# Reading a minibinder's interface with UPF0305 protein AW729_06675

## The starting design

The starting design is a 71-residue minibinder that lays a four-stranded sheet and a C-terminal tail against UPF0305 protein AW729_06675 from an unclassified Methanosphaera.

Target sequence, possibly one domain of the protein: MLTEGNLTYDQLKEILQEKADEIKLDDLYELSYLFNDDVKYLPDKYGEDYRKSIVQLMIKRYNLLKNDKKSYPGLVDKDEIAKINELLNREFEDKILNKFNIIIIYTGYFLKEPIHPSSSVFAGLKSISYDGENYYCPIKKHHVENENAICKYCIAKEV

Starting binder sequence: GRLTEEEAIQANYRYLKKEEGVNASQVTIESAKYREDKAIWVILLRVKATGQEGPYAVNKHRKVYPYHPII

Binder strands 1 and 2 cover the target's Asp38 to Tyr46 stretch, strand 3 follows its Gly124–Leu125 loop, and strand 4 meets its His142. The tail reaches toward target Phe35 and Tyr50.

All structures and outcomes here come from prediction, not from experiment. Each variant is built on the current lead and compared with it, and replacements always refer to the binder.

## Strand 2, the tail and helix 1

Q: What does L45Q, on strand 2, do?

A: Predicted binding is reduced. Binder Leu45 only grazes target Leu125, and the polar glutamine makes no lasting contact. Binder Gln52 and Tyr56 also lose their hydrogen bonds to the Leu125 backbone, so leucine may help seat strand 3 against that loop.

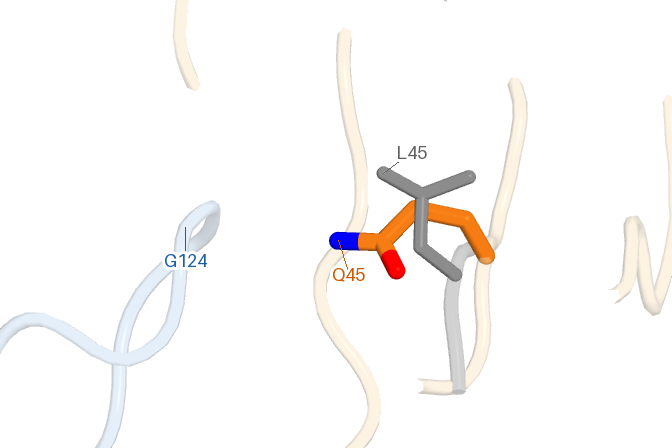
L45Q near target Gly124, with the old side chain in gray, the new one in orange and the target in blue. Each close-up shows one of several predicted models, with close polar atoms joined by dashes; the text counts only contacts that most of the models share.

Q: How does the tail respond to H68Q/P69L?

A: Predicted affinity rises sharply, and this variant becomes the current lead. Binder His68 hydrogen-bonds to target Tyr50 and His116; glutamine keeps the Tyr50 bond and trades the other for the target's Ala123 backbone. Binder Pro69 touches target Asp38, Val39 and Tyr50, whereas leucine extends to Phe35, Arg51 and Ile54 and bonds to Tyr50 through its backbone. Leucine plausibly fills this largely hydrophobic patch better, though the two replacements cannot be credited separately.

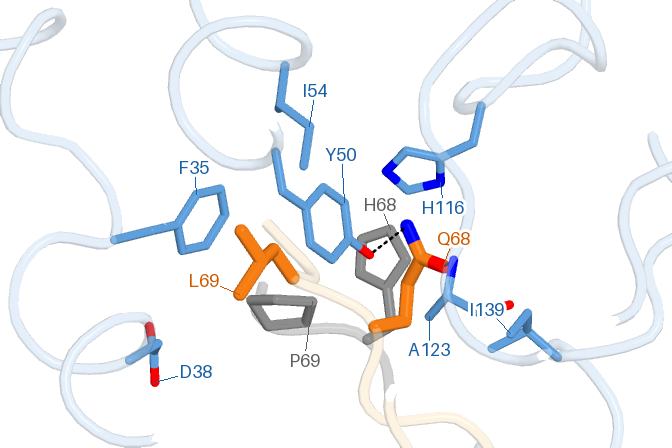
H68Q/P69L among target Phe35, Tyr50, Ile54, His116 and Ala123.

Q: What follows from E20Y in helix 1?

A: Predicted binding is essentially unchanged. Glutamate and tyrosine both rest against target Lys126, suggesting that a negative charge is not required here. The lead keeps Glu20.

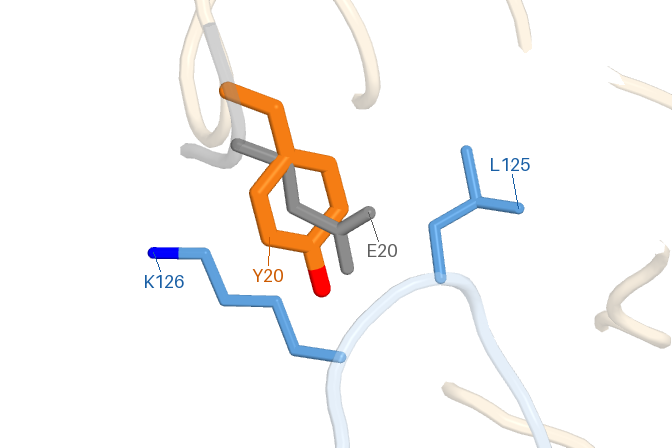
E20Y beside target Leu125 and Lys126.

Q: And A39E, on strand 2?

A: Computed binding stays about level. Neither side chain engages the target, so the added charge has no evident partner there. Binder Ala39 stays.

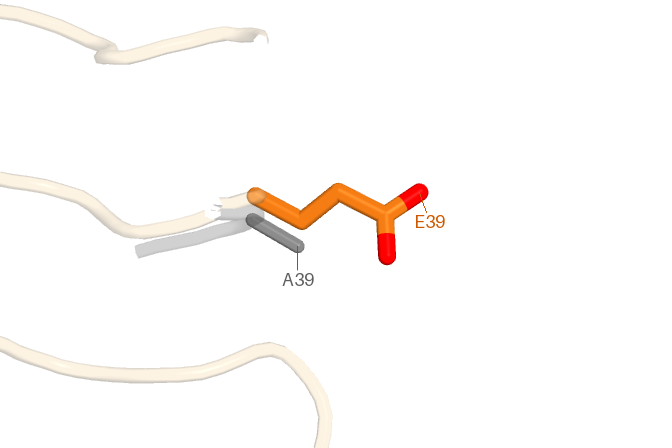
A39E, with no target residue close enough to draw.

## The sheet face and the tail

Q: What happens when strand 3 and the tail receive E53L/I70V/I71T?

A: The variant comes out far behind in the prediction. Binder Leu53 meets target Tyr46 as glutamate does. Valine at 70 exchanges isoleucine's contacts with target His143 and Ala149 for His116. Binder Ile71 nestles against target Met58, Leu97 and Ile150, while threonine merely brushes Phe35 and Ile150. Losing that hydrophobic contact is a plausible cost, but is not tested alone.

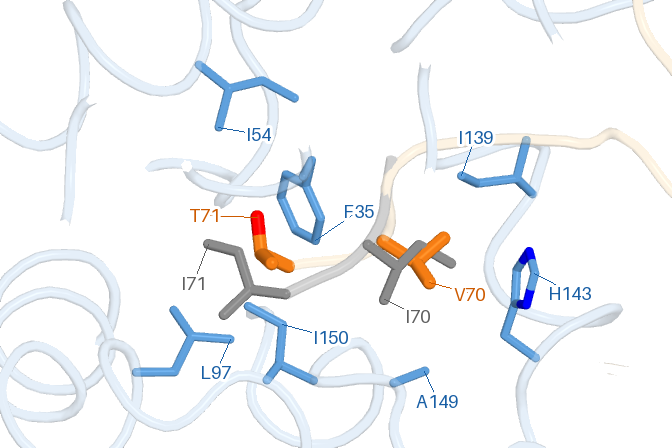
I70V/I71T near target Phe35, Leu97, His143, Ala149 and Ile150.

Q: How does V22I/R46K/E53P fare, spanning a loop and strands 2 and 3?

A: Computed binding goes down steeply. Binder positions 22 and 46 have no stable target contact before or after, while proline at 53 gives up glutamate's contact with target Tyr46. Lacking a backbone NH, proline may also distort the strand.

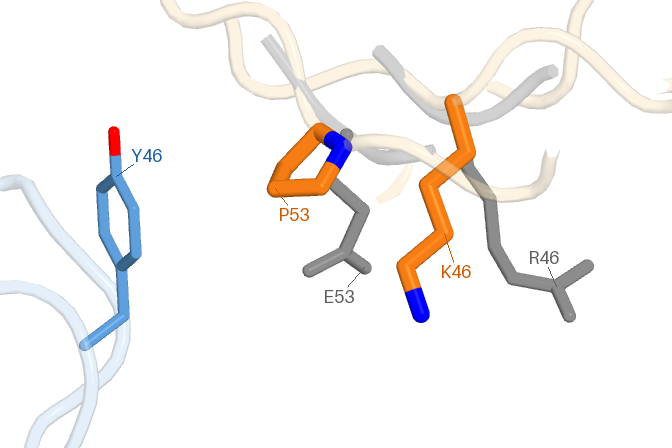
R46K/E53P near target Tyr46, with the old binder laid onto the new pose.

Q: What is the effect of V42L/V64P, on strands 2 and 4?

A: It underperforms badly in silico. Leucine keeps binder Val42's contacts with target Tyr41 and Leu42, and proline loses binder Val64's faint touch on target His142. The binder shifts position, and its Val47 and Gln52 lose interactions with target Leu125. Extra bulk or a proline-strained strand could be responsible.

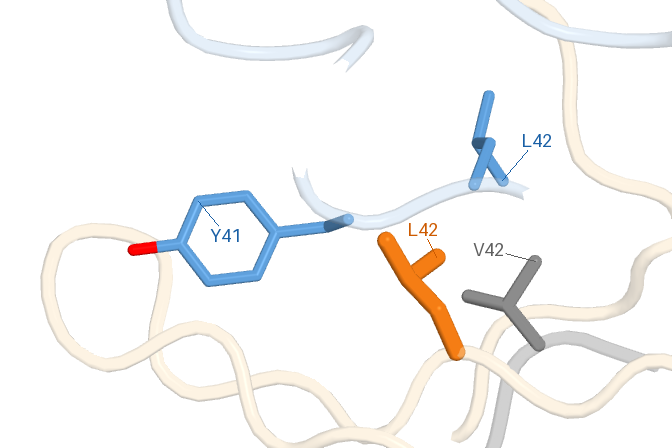
V42L against target Tyr41 and Leu42.

Q: Where does E53F/P55A/L69S, in strand 3 and the tail, leave the design?

A: Predicted affinity falls a long way. Binder Phe53 retains the contact with target Tyr46. Alanine at 55 gives up proline's contacts with target Leu42 and Tyr46, meets Phe122, and moves a backbone hydrogen bond from Gly124 to Ala123. Serine at 69 keeps target Phe35 and Asp38 but loses Tyr50, Arg51 and Ile54, and binder Gln68 loses its hydrogen bonds too. A small polar residue may leave that patch underfilled.

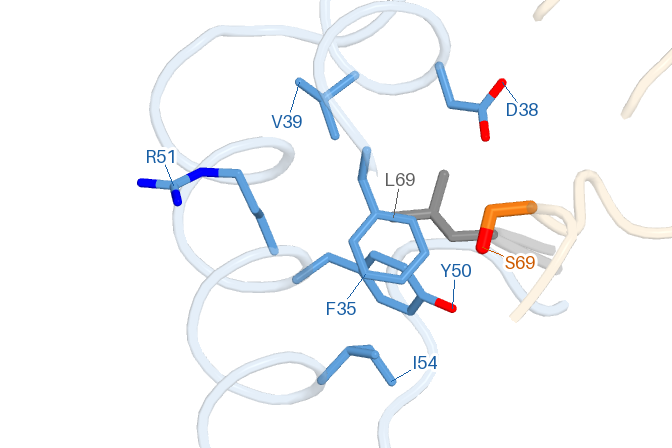
L69S facing target Phe35, Asp38, Tyr50, Arg51 and Ile54.

## Helix 1 and the contacts around target Asp38 and Ala123

Q: What does shortening a helix 1 side chain with L16V do?

A: Predicted affinity hardly moves. Binder Leu16 only skims target Leu125, so valine has little to lose by falling short of it. The lead keeps leucine.

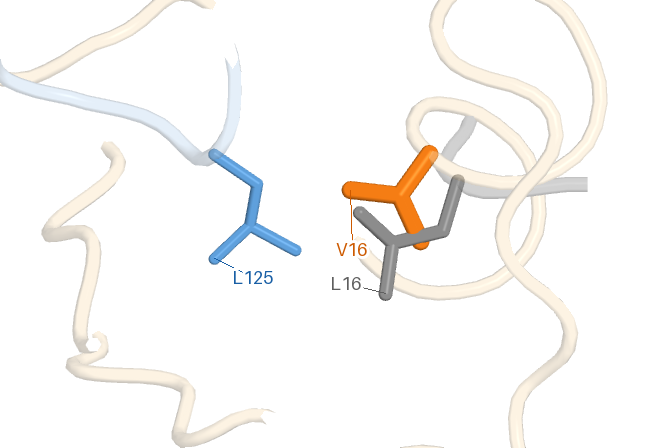
L16V near target Leu125.

Q: How does R35H/L44F/P66A, across strands 1, 2 and 4, compare?

A: Predicted binding is greatly reduced. Histidine at 35 stays against target Tyr41 but loses arginine's salt bridge to Asp38, as might be expected of a shorter, mostly neutral side chain. Binder Phe44 touches target Pro43 and Tyr46 just as leucine does. Alanine at 66 keeps target Ala123 and Ile139 but drops proline's contacts with Gly124 and His142. The visible losses point to binder positions 35 and 66 without separating them.

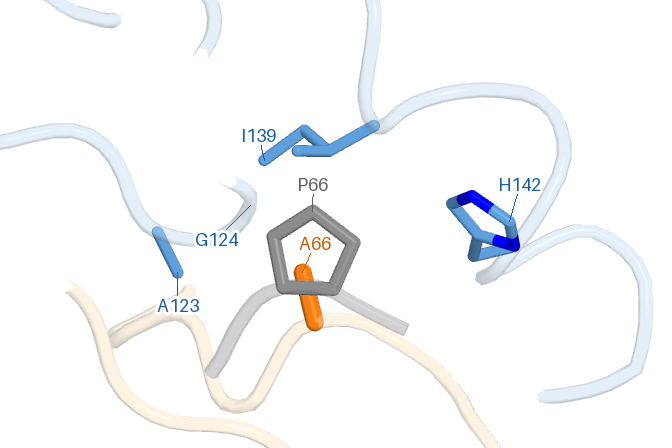
P66A beside target Ala123, Gly124, Ile139 and His142.

Q: What comes of Y56N/Q68Y, in strand 3 and the tail?

A: The variant falls far behind in the prediction, which finds no reliable placement for the binder. In the lead, Tyr56 lies along target Gly124 and Leu125 and bonds to the Leu125 backbone, while Gln68 bonds to target Tyr50 and Ala123. Asparagine may be too short and tyrosine too bulky for these roles, but the new contacts cannot be read.

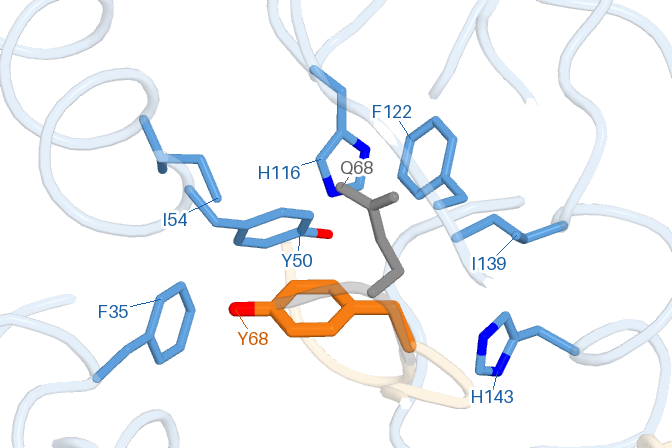
Q68Y near target Tyr50, His116, Phe122 and Ile139.

Q: What about L44F/N59S/I70G, in strands 2 and 3 and the tail?

A: This one outperforms in silico and becomes the current lead. Binder Phe44 keeps leucine's partners, target Pro43 and Tyr46, and position 59 stays out of contact. Glycine at 70 gives up target His143 and Ala149 but forms a backbone hydrogen bond to target Asp38, perhaps by letting the tail bend differently. Binder Leu45 also settles against target Leu125. No replacement is isolated, and L44F has already appeared in a much poorer combination.

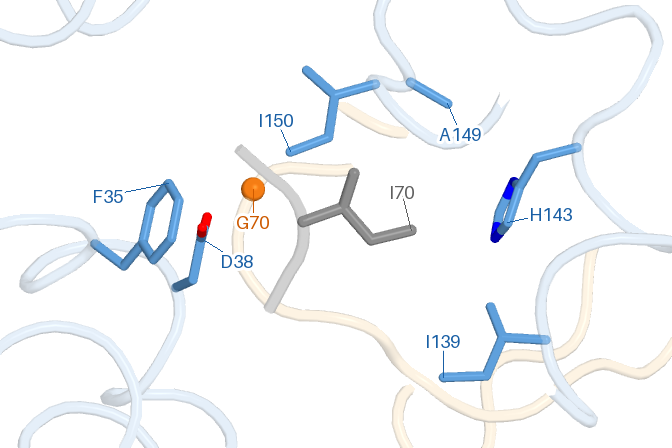
I70G near target Asp38, His143 and Ala149.

## Contacts with target Tyr46, Tyr50 and the Leu125 loop

Q: What results from L16M/F44L/L45F, in helix 1 and strand 2?

A: Computed binding goes down markedly. Methionine at 16 loses leucine's marginal contact with target Leu125. Leucine at 44 holds target Pro43 but, in this setting, misses Tyr46. Phenylalanine at 45 loses the Leu125 contact, and binder Tyr15 parts from target His142. Since glutamine also fails to reach Leu125 from 45, leucine's shape may matter as well as its hydrophobicity.

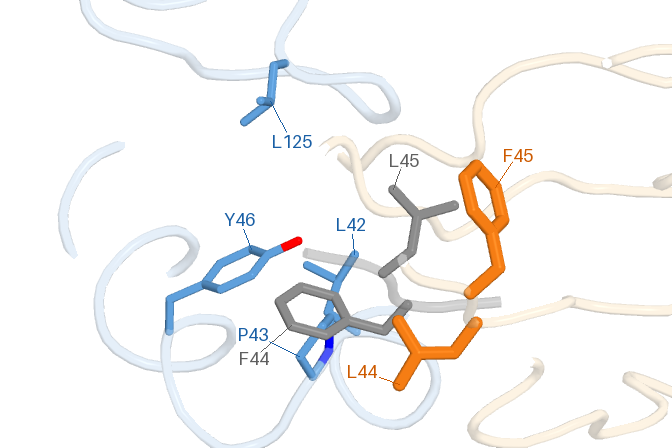
F44L/L45F near target Leu42, Pro43, Tyr46 and Leu125.

Q: How do strand 4 and the tail take Y65N/L69G?

A: Predicted affinity falls substantially. Binder Tyr65 lies against target His142 and His143; asparagine gains a hydrogen bond to His142 but loses His143. Glycine at 69 retains the backbone bond to target Tyr50 while shedding all of leucine's side-chain contacts. Hydrogen bonds apparently cannot make up for the surface these larger residues cover.

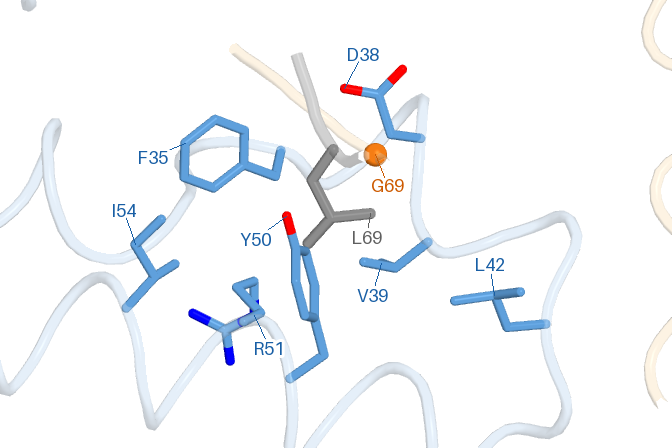
L69G opposite target Phe35, Asp38, Val39, Tyr50, Arg51 and Ile54.

Q: What does E53S/L69P/G70I do in strand 3 and the tail?

A: Predicted binding is reduced. Serine at 53 loses the backbone bond and side-chain contact that glutamate makes with target Tyr46. Proline at 69 reaches only target Asp38 and Tyr50, again leaving Phe35 and Ile54 without that contact. Binder Ile70 keeps the backbone bond to target Asp38, so that bond does not require glycine.

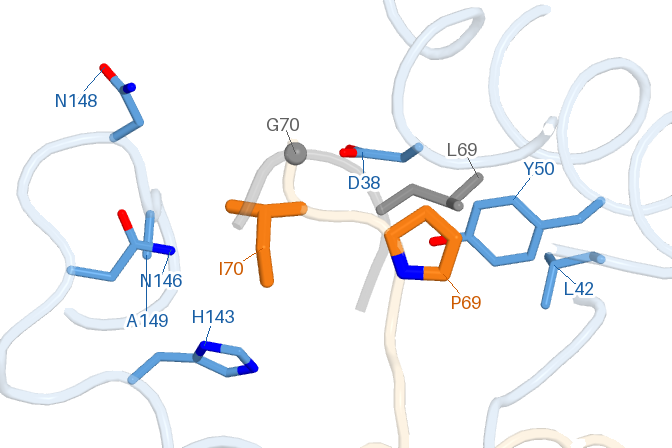
L69P/G70I near target Asp38, Tyr50, His143 and Ala149.

Q: How does R35Y/L45F, on strands 1 and 2, turn out?

A: It underperforms heavily in silico, with no dependable binding arrangement. Tyrosine cannot reproduce binder Arg35's salt bridge to target Asp38, and phenylalanine replaces the leucine that meets target Leu125. Both positions have changed in earlier poor variants, so either could contribute.

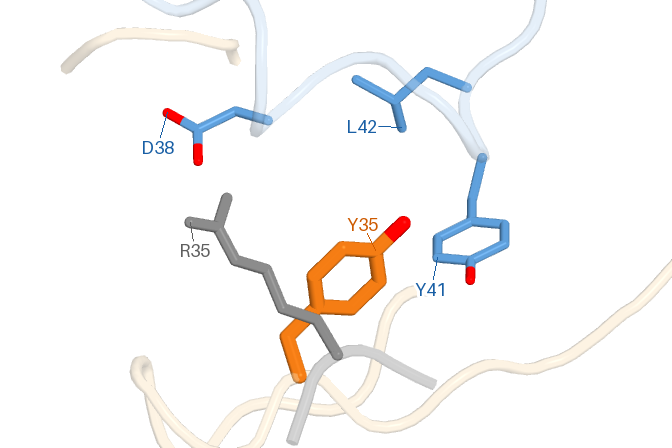
R35Y near target Asp38, Tyr41 and Leu42.

Q: What does P55A, on strand 3, do by itself?

A: Predicted binding is improved, and the variant becomes the current lead. Alanine gives up proline's side-chain contacts with target Leu42, Tyr46 and Ala123, and the backbone hydrogen bond moves from target Gly124 to Ala123. Binder Gln68 gains bonds to the backbones of target Val121 and Ala123. Alanine's free NH may allow better pairing with this loop. The earlier setback with P55A therefore probably reflects its companions, E53F and L69S, or the different lead.

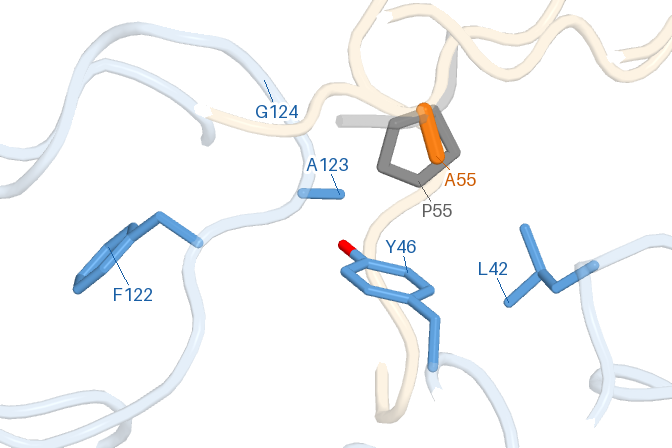
P55A beside target Leu42, Tyr46, Phe122, Ala123 and Gly124.

## What this target wants from a binder

The best design overall carries L44F/P55A/N59S/H68Q/P69L/I70G. It comes out far ahead of the start in the prediction, and its interface is modelled with confidence.

Final binder sequence: GRLTEEEAIQANYRYLKKEEGVNASQVTIESAKYREDKAIWVIFLRVKATGQEGAYAVSKHRKVYPYQLGI

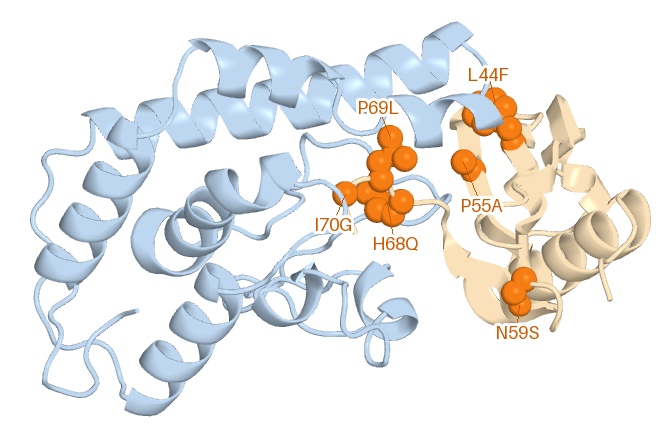
The final complex, with the target in pale blue, the binder in pale orange and the side chains that differ from the start as orange spheres.

The predictions favor a binder tail with glutamine at 68, bonding to target Tyr50 and the Val121 and Ala123 backbones, and leucine at 69, covering target Phe35, Tyr50 and Ile54. Glycine at 70 and hydrophobic isoleucine at 71 complete the favored tail.

Along the target's Ala123–Leu125 loop, they favor binder Ala55 for backbone pairing, Gln52 and Tyr56 for hydrogen bonds, and Leu45 and Val47 for hydrophobic contact. Binder Arg35 supplies a positive charge for target Asp38, Phe44 and Glu53 meet target Tyr46, and Tyr15, Tyr65 and Pro66 gather around target His142. Binder positions 16, 20 and 39 tolerate the single replacements tried.

The predictions discourage shrinking binder Leu69, removing Arg35's charge, replacing Leu45 with glutamine or phenylalanine, and introducing proline at strand positions 53 or 64. Most of these cautions rest on combined replacements; only L45Q and P55A show a single replacement changing predicted binding.